Scientist: The target is the S4 RNA-binding domain of tyrosine--tRNA ligase from Onion yellows phytoplasma.

Target sequence: ILLVDALVQTKLATSKSEAREFIKDNTIKLFNQKIKSLDFAITKKNTLFDKYVLLKKGKKNNALIVF

Starting minibinder: SEYEAYNLSGGELPPPPSPKENVADLASKLQDADPEQRKIILRLVRPHFSKKELKEVLKKMSPEVTEEVGKLAGLSEEDIKEALEAVAKAAQ

Predicted complex (target, then binder):
Amino acid sequence: ILLVDALVQTKLATSKSEAREFIKDNTIKLFNQKIKSLDFAITKKNTLFDKYVLLKKGKKNNALIVF
Amino acid sequence: SEYEAYNLSGGELPPPPSPKENVADLASKLQDADPEQRKIILRLVRPHFSKKELKEVLKKMSPEVTEEVGKLAGLSEEDIKEALEAVAKAAQ
Repeated sequence: ILLVDALVQTKLATSKSEAREFIKDNTIKLFNQKIKSLDFAITKKNTLFDKYVLLKKGKKNNALIVF
Repeated sequence: SEYEAYNLSGGELPPPPSPKENVADLASKLQDADPEQRKIILRLVRPHFSKKELKEVLKKMSPEVTEEVGKLAGLSEEDIKEALEAVAKAAQ
């Protein structure tokens, strides 16, 4: 799963274009790690218990991916 | 697709998972998280950890995080104090 697609599907971003802008602006964290790569792919190594990925936009907007 | 996606801004949380938890992995994620993320993580995992397992998690983090997480998880002040003592001993 690509970070851009995850941002749209979690509704942290309204479009892939907006998701790319958020990534470029350093507003996106995977857990507490800033992600700057536009083509970042979320894998099981990024997960808690091989299941959860916590995404954050800015200071307050949290989203969860459950595999 | 192979995943479900949740927006958490409205306080919505998914159902808790079946347990196959690793104490060390949980401690690492809680240590690195911010306070809001800690609340989310604990809400997801708390039902699946025994009190004993949570005490083991508390022993693997910094004192400040251990105190915060212990309180969020609903552990007694005595349990938190025991964990803090264990953390201090391990730091030596």

All structures and binding effects here are computed predictions, not experimental findings.

In the first trial, how does S9->D + L26->I + L44->A affect the bound state?

Colleague: It is predicted to be destabilised, so the start remains the working design. Binder L26 rests on target F49, L44 rests on target Y52 and L64, and S9 only grazes the target. The variant has no reliable pose, but alanine plausibly leaves a hydrophobic gap at 44.

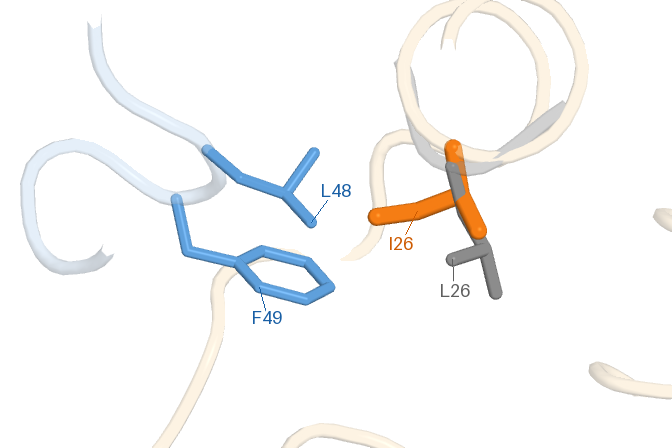
Binder L26->I beside target L48 and F49, with the old side chain gray, the new one orange and target residues blue. Throughout, dashed lines are the polar contacts of just the one model drawn; the description keeps to bonds found in a majority of the models.

Scientist: Would L8->V + I40->R + L44->F disrupt binding?

Colleague: Yes, the model expects weaker binding. Binder L8 lies against target N62, A63 and L64, while I40 meets target L54 and N62. The new placement is uncertain. Valine shortens the reach, arginine brings charge beside a leucine and phenylalanine adds bulk, so any could be responsible.

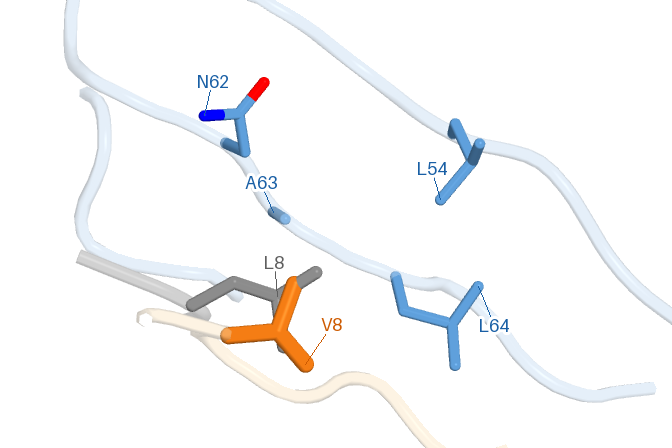
Binder L8->V with target L54, N62, A63 and L64.

Scientist: What is the expected outcome of A5->S + L26->R + Q37->I?

Colleague: Binding is likely impaired, and no dependable pose emerges. Binder A5 sits against target Q9 and T10, and Q37 hydrogen-bonds to the backbone of target F31. Isoleucine's side chain cannot make that bond, while serine and arginine put polar groups where nonpolar ones fit.

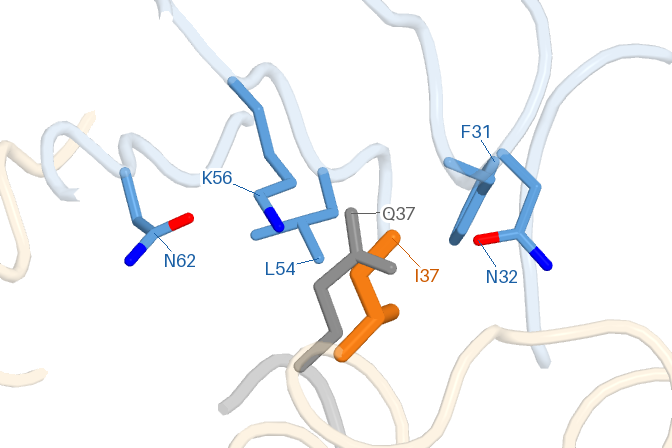
Binder Q37->I with target F31, N32 and L54.

Scientist: Would you keep E4->R + P15->L + E21->G?

Colleague: Predicted binding doesn't shift, so the working design stays. Binder position 4 pairs with target V66 through its backbone, which may explain why a charge reversal is tolerated. Positions 15 and 21 only brush target Y52 and F49, before and after.

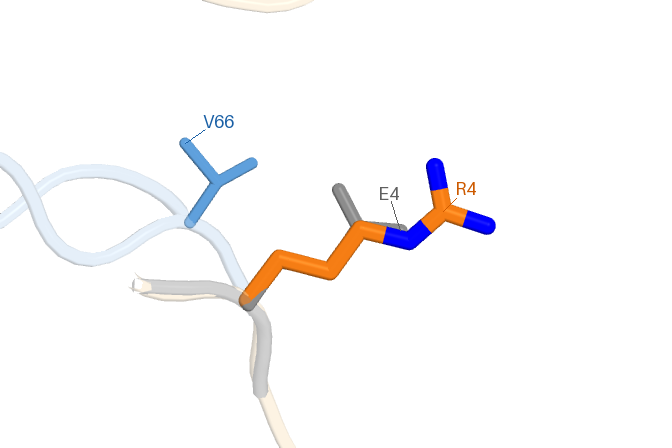
Binder E4->R beside target V66.

Scientist: With Y3->V + A5->V + E21->W, would the binder hold on more firmly?

Colleague: No, about as firmly in the prediction, and it is not adopted. Binder Y3 lies against target I1, Q9, I65 and F67 and hydrogen-bonds to Q9. Valine has neither that reach nor a hydroxyl, so the contacts don't explain the tie. With the pose unresolved, it is weak evidence of tolerance.

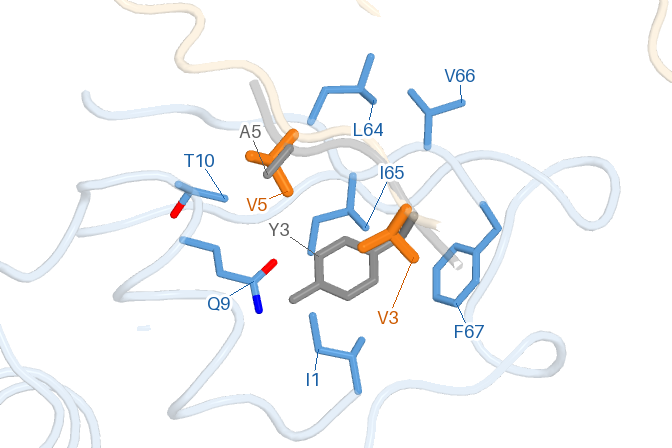
Binder Y3->V + A5->V with target I1, Q9, T10, I65 and F67.

Scientist: What does E2->D + K29->L + I40->R do to the bound state?

Colleague: The model destabilises it and settles on no pose. Binder E2 is peripheral, but K29 lies across target F31 and L48, where leucine may fall short. Arginine at 40 appears in another losing variant, casting suspicion on charge beside target L54 without isolating it.

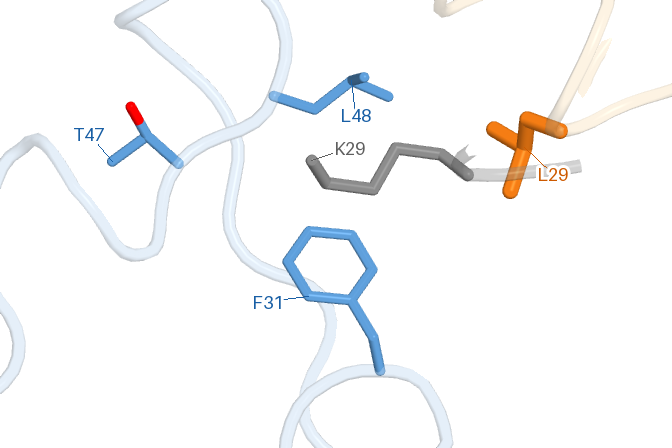
Binder K29->L with target F31, T47 and L48.

Scientist: Does P17->K + E21->P + E36->D disrupt binding?

Colleague: No, it enhances predicted binding and becomes the working design. Binder P21 now rests on target F49, a suitable partner for its nonpolar ring. K17 touches target K51 and Y52 more lightly than proline did, and D36 stays marginal. Binder S9 gains hydrogen bonds to the backbone of target K60 and N62, while binder L26 and F49 leave target F49. The credit cannot be divided.

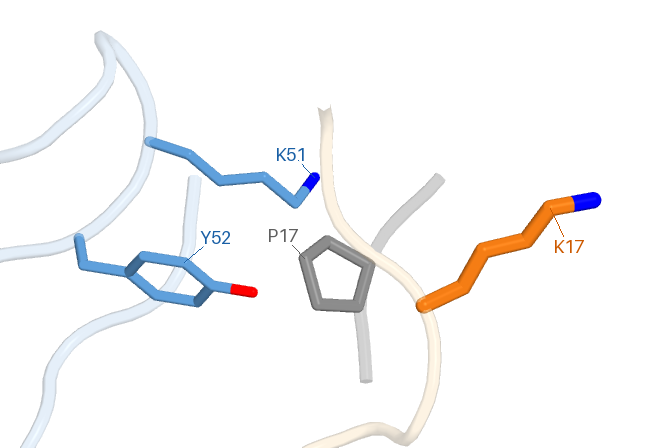
Binder P17->K with target K51 and Y52.

Scientist: How should Y3->V + E4->M + L44->S compare with that working design?

Colleague: Binding is likely far weaker, with no trustworthy pose. Y3->V was in an earlier tie, and binder position 4 binds through its backbone. That points tentatively to serine at 44, which is small and polar where leucine covered target Y52 and L64.

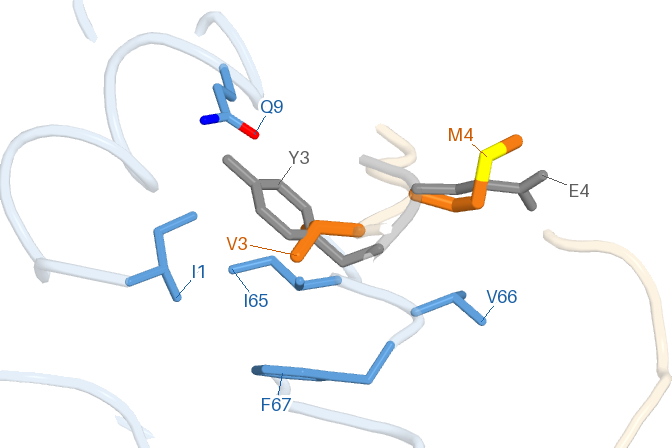
Binder Y3->V + E4->M with target I1, Q9, I65, V66 and F67.

Scientist: Keep or drop Y6->H + S18->D + P21->E?

Colleague: Drop it; predicted binding suffers. Binder S18 loses its hydrogen bond and packing with target Y52, and position 21 leaves target F49. H6 keeps its backbone pairing with target L64 and adds bonds to T10 and V66, but the pose shifts, moving binder Y3 from target I1 and Q9 to N62 and L64. The new bonds apparently don't compensate.

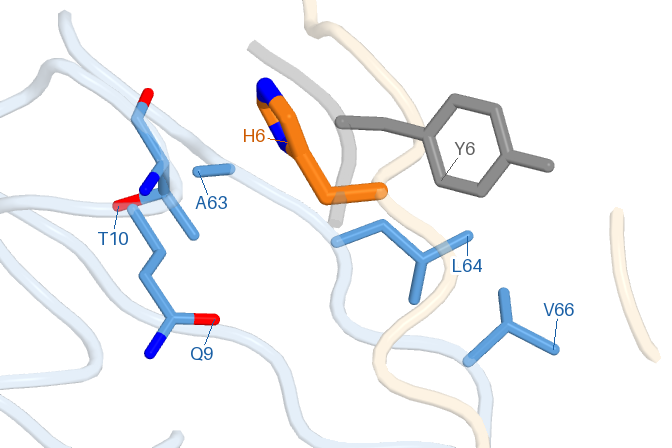
Binder Y6->H with target T10, L64 and V66.

Scientist: Would S18->P + K20->E + D25->L give a firmer hold?

Colleague: No, a much looser one is predicted, and the pose is undetermined. Proline lacks the hydroxyl that binder S18 offers target Y52, K20 has no lasting contact, and D25 lies against target F49. Leucine might seem to suit that ring, so the contacts don't readily explain so large a loss.

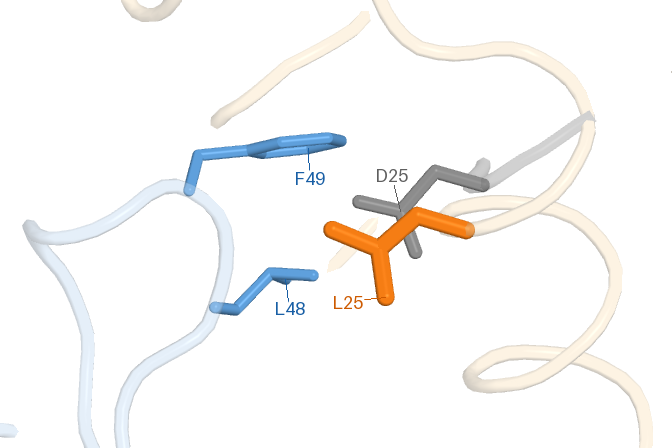
Binder D25->L with target L48 and F49.

Scientist: How would you characterise the bound state with E4->D + A5->V + D34->G?

Colleague: Strongly destabilised in the model, with no clear pose. Glycine removes binder D34's salt bridge to target K56. Aspartate is a poor strand former, which could weaken the pairing with target V66. A5->V, beside target Q9 and T10, was part of a tie, so it is a less obvious cause.

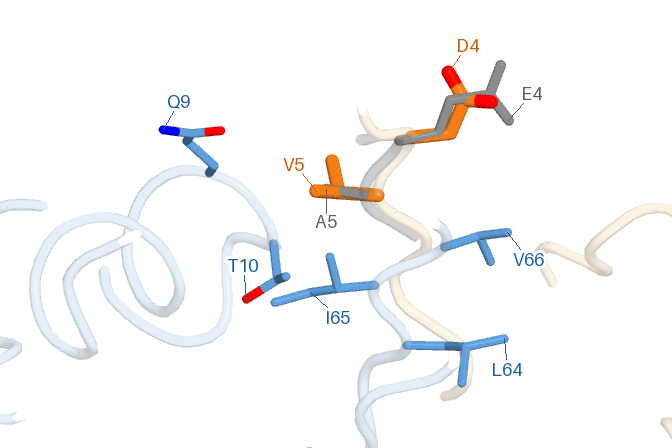
Binder A5->V + E4->D with target Q9, T10 and V66.

Scientist: Would N7->Q + K17->R + Q37->L disrupt binding?

Colleague: Yes, in the prediction. The longer Q7 loses binder N7's hydrogen bond to the backbone of target T10. L37 still lies against target F31 and L54 but cannot bond to the F31 backbone. R17 remains a glancing contact. Both amides seem useful for reaching backbone groups, though binder S9 also loses hydrogen bonds.

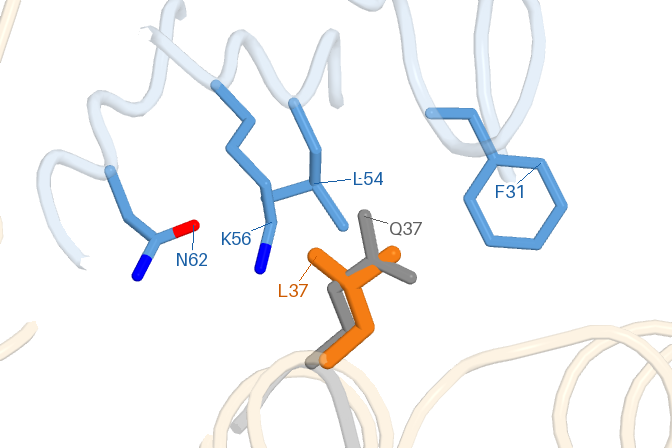
Binder Q37->L with target F31 and L54.

Scientist: What do you expect from P19->I + D25->E + L72->I?

Colleague: Binding is likely improved, making this the working design. Binder I19 keeps proline's contact with target K51 and also reaches F49. The longer E25 adds packing on target L48 and a hydrogen bond to the F49 backbone, while position 72 stays off the interface. Binder N22 joins in at target F49, and K17 settles on target K51 and V66. Fuller coverage here may outweigh binder S9's lost bonds to target K60 and N62.

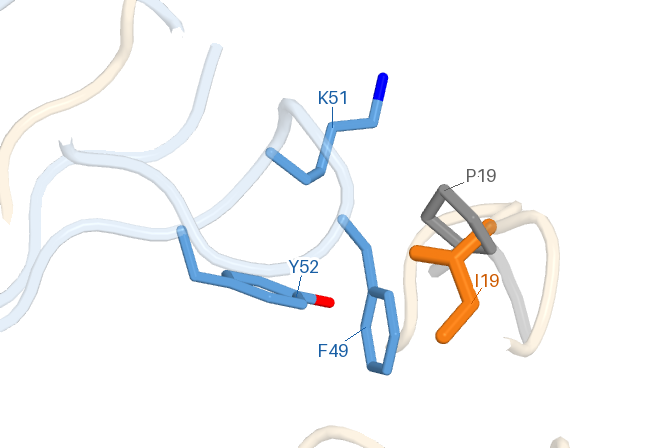
Binder P19->I with target F49, K51 and Y52.

Scientist: Would you keep E2->A + S18->P + H48->N?

Colleague: Yes; predicted binding improves, and it becomes the working design. Binder positions 2 and 18 only skim target F67 and K51, and 48 has no stable contact, before or after. Binder L26 returns to target F49, but the contacts explain little. S18->P was also in a heavy loss, when serine still bonded to target Y52, so its effect may depend on context.

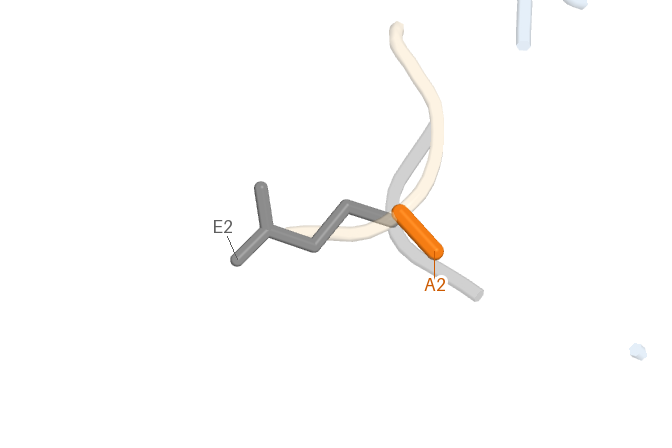
Binder E2->A, with no target residue close enough to be drawn.

Scientist: Would P14->I + I40->V + F49->Y tighten the hold?

Colleague: No, the computed hold is far looser. Binder I14 meets target L64 as proline did, but the shorter V40 keeps only target L54 and loses N62. Binder F49 lies against the target's own F49, and tyrosine loses that contact, perhaps because its hydroxyl fits poorly. Binder K17 and N22 lose contacts too, although S9 regains its bonds.

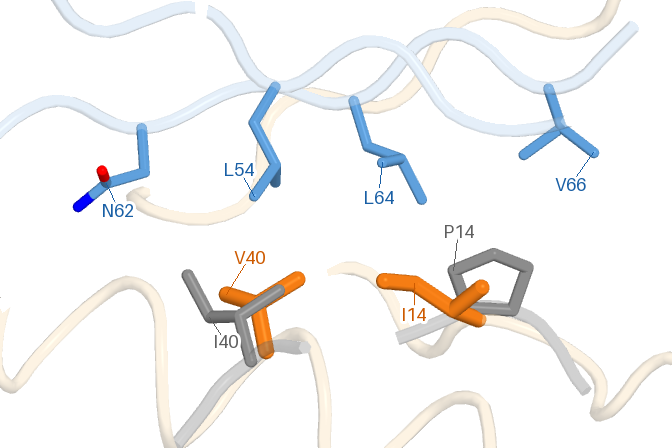
Binder I40->V + P14->I with target L54, N62 and L64.

Scientist: How does E4->S + S9->T + K39->R + L42->I affect the bound state?

Colleague: It is predicted to be stabilised, and all of these carry forward. Binder T9 hydrogen-bonds to target N61, where serine only brushed N62. S4 preserves the backbone pairing with target V66, and positions 39 and 42 make no persistent contact. The new bond is a plausible contributor, though it is not isolated.

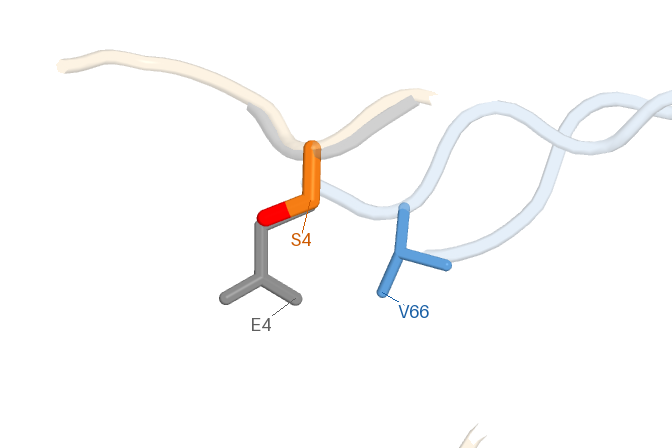
Binder E4->S beside target V66.

Scientist: Does I19->V + L26->I + V45->T disrupt binding?

Colleague: Yes, predicted binding weakens, so it is set aside. The partners are unchanged: each position touches target F49, with 19 also on K51 and 45 on Y52. The cause may be subtler, since valine is smaller, isoleucine branches differently and threonine brings a hydroxyl to an aromatic patch.

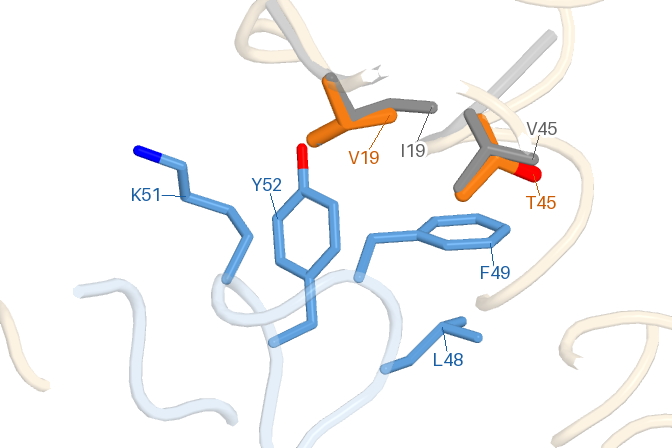
Binder I19->V + V45->T with target F49, K51 and Y52.

Scientist: Which design is best overall?

Colleague: The one completed by E4->S + S9->T + K39->R + L42->I. It also carries P17->K + E21->P + E36->D, then P19->I + D25->E + L72->I, then E2->A + S18->P + H48->N. It is predicted to bind far better than the start, with a confidently modelled interface.

Final sequence: SAYSAYNLTGGELPPPKPIKPNVAELASKLQDADPDQRRIIIRLVRPNFSKKELKEVLKKMSPEVTEEVGKIAGLSEEDIKEALEAVAKAAQ

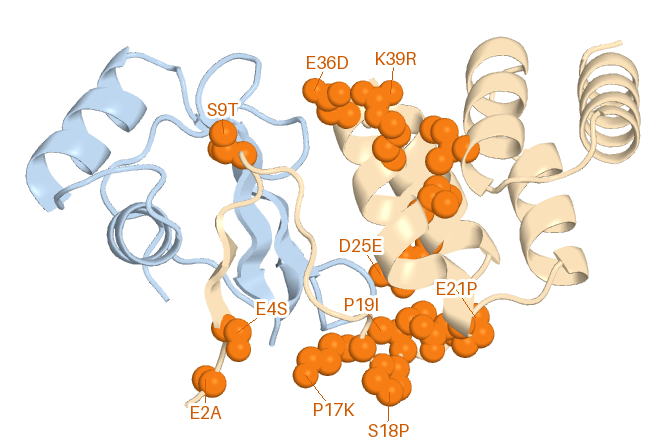
The whole final complex, with the target pale blue, the binder pale orange and side chains that differ from the start as orange spheres.

Scientist: What does this target want from a binder?

Colleague: The predictions favor a binder strand whose backbone pairs with target N62, L64 and V66 through positions 8, 6 and 4. Around it, the best design uses aromatic Y3 and Y6, small A5 and hydrophobic L8.

They also favor close coverage of target F49, Y52, L54 and L64 by the binder's nonpolar I19, L26, I40, L44, V45 and F49. Polar side chains suit places with a partner: binder N7, E25 and Q37 reach the backbone of target T10, F49 and F31, T9 reaches target N61, and D34 pairs with target K56.

Since substitutions always came in groups, the cautions are inferences. The predictions favor avoiding shorter, charged or more polar replacements in the hydrophobic patch, extra bulk at binder 44, nonpolar residues at 25 or 37, and loss of the acid at 34.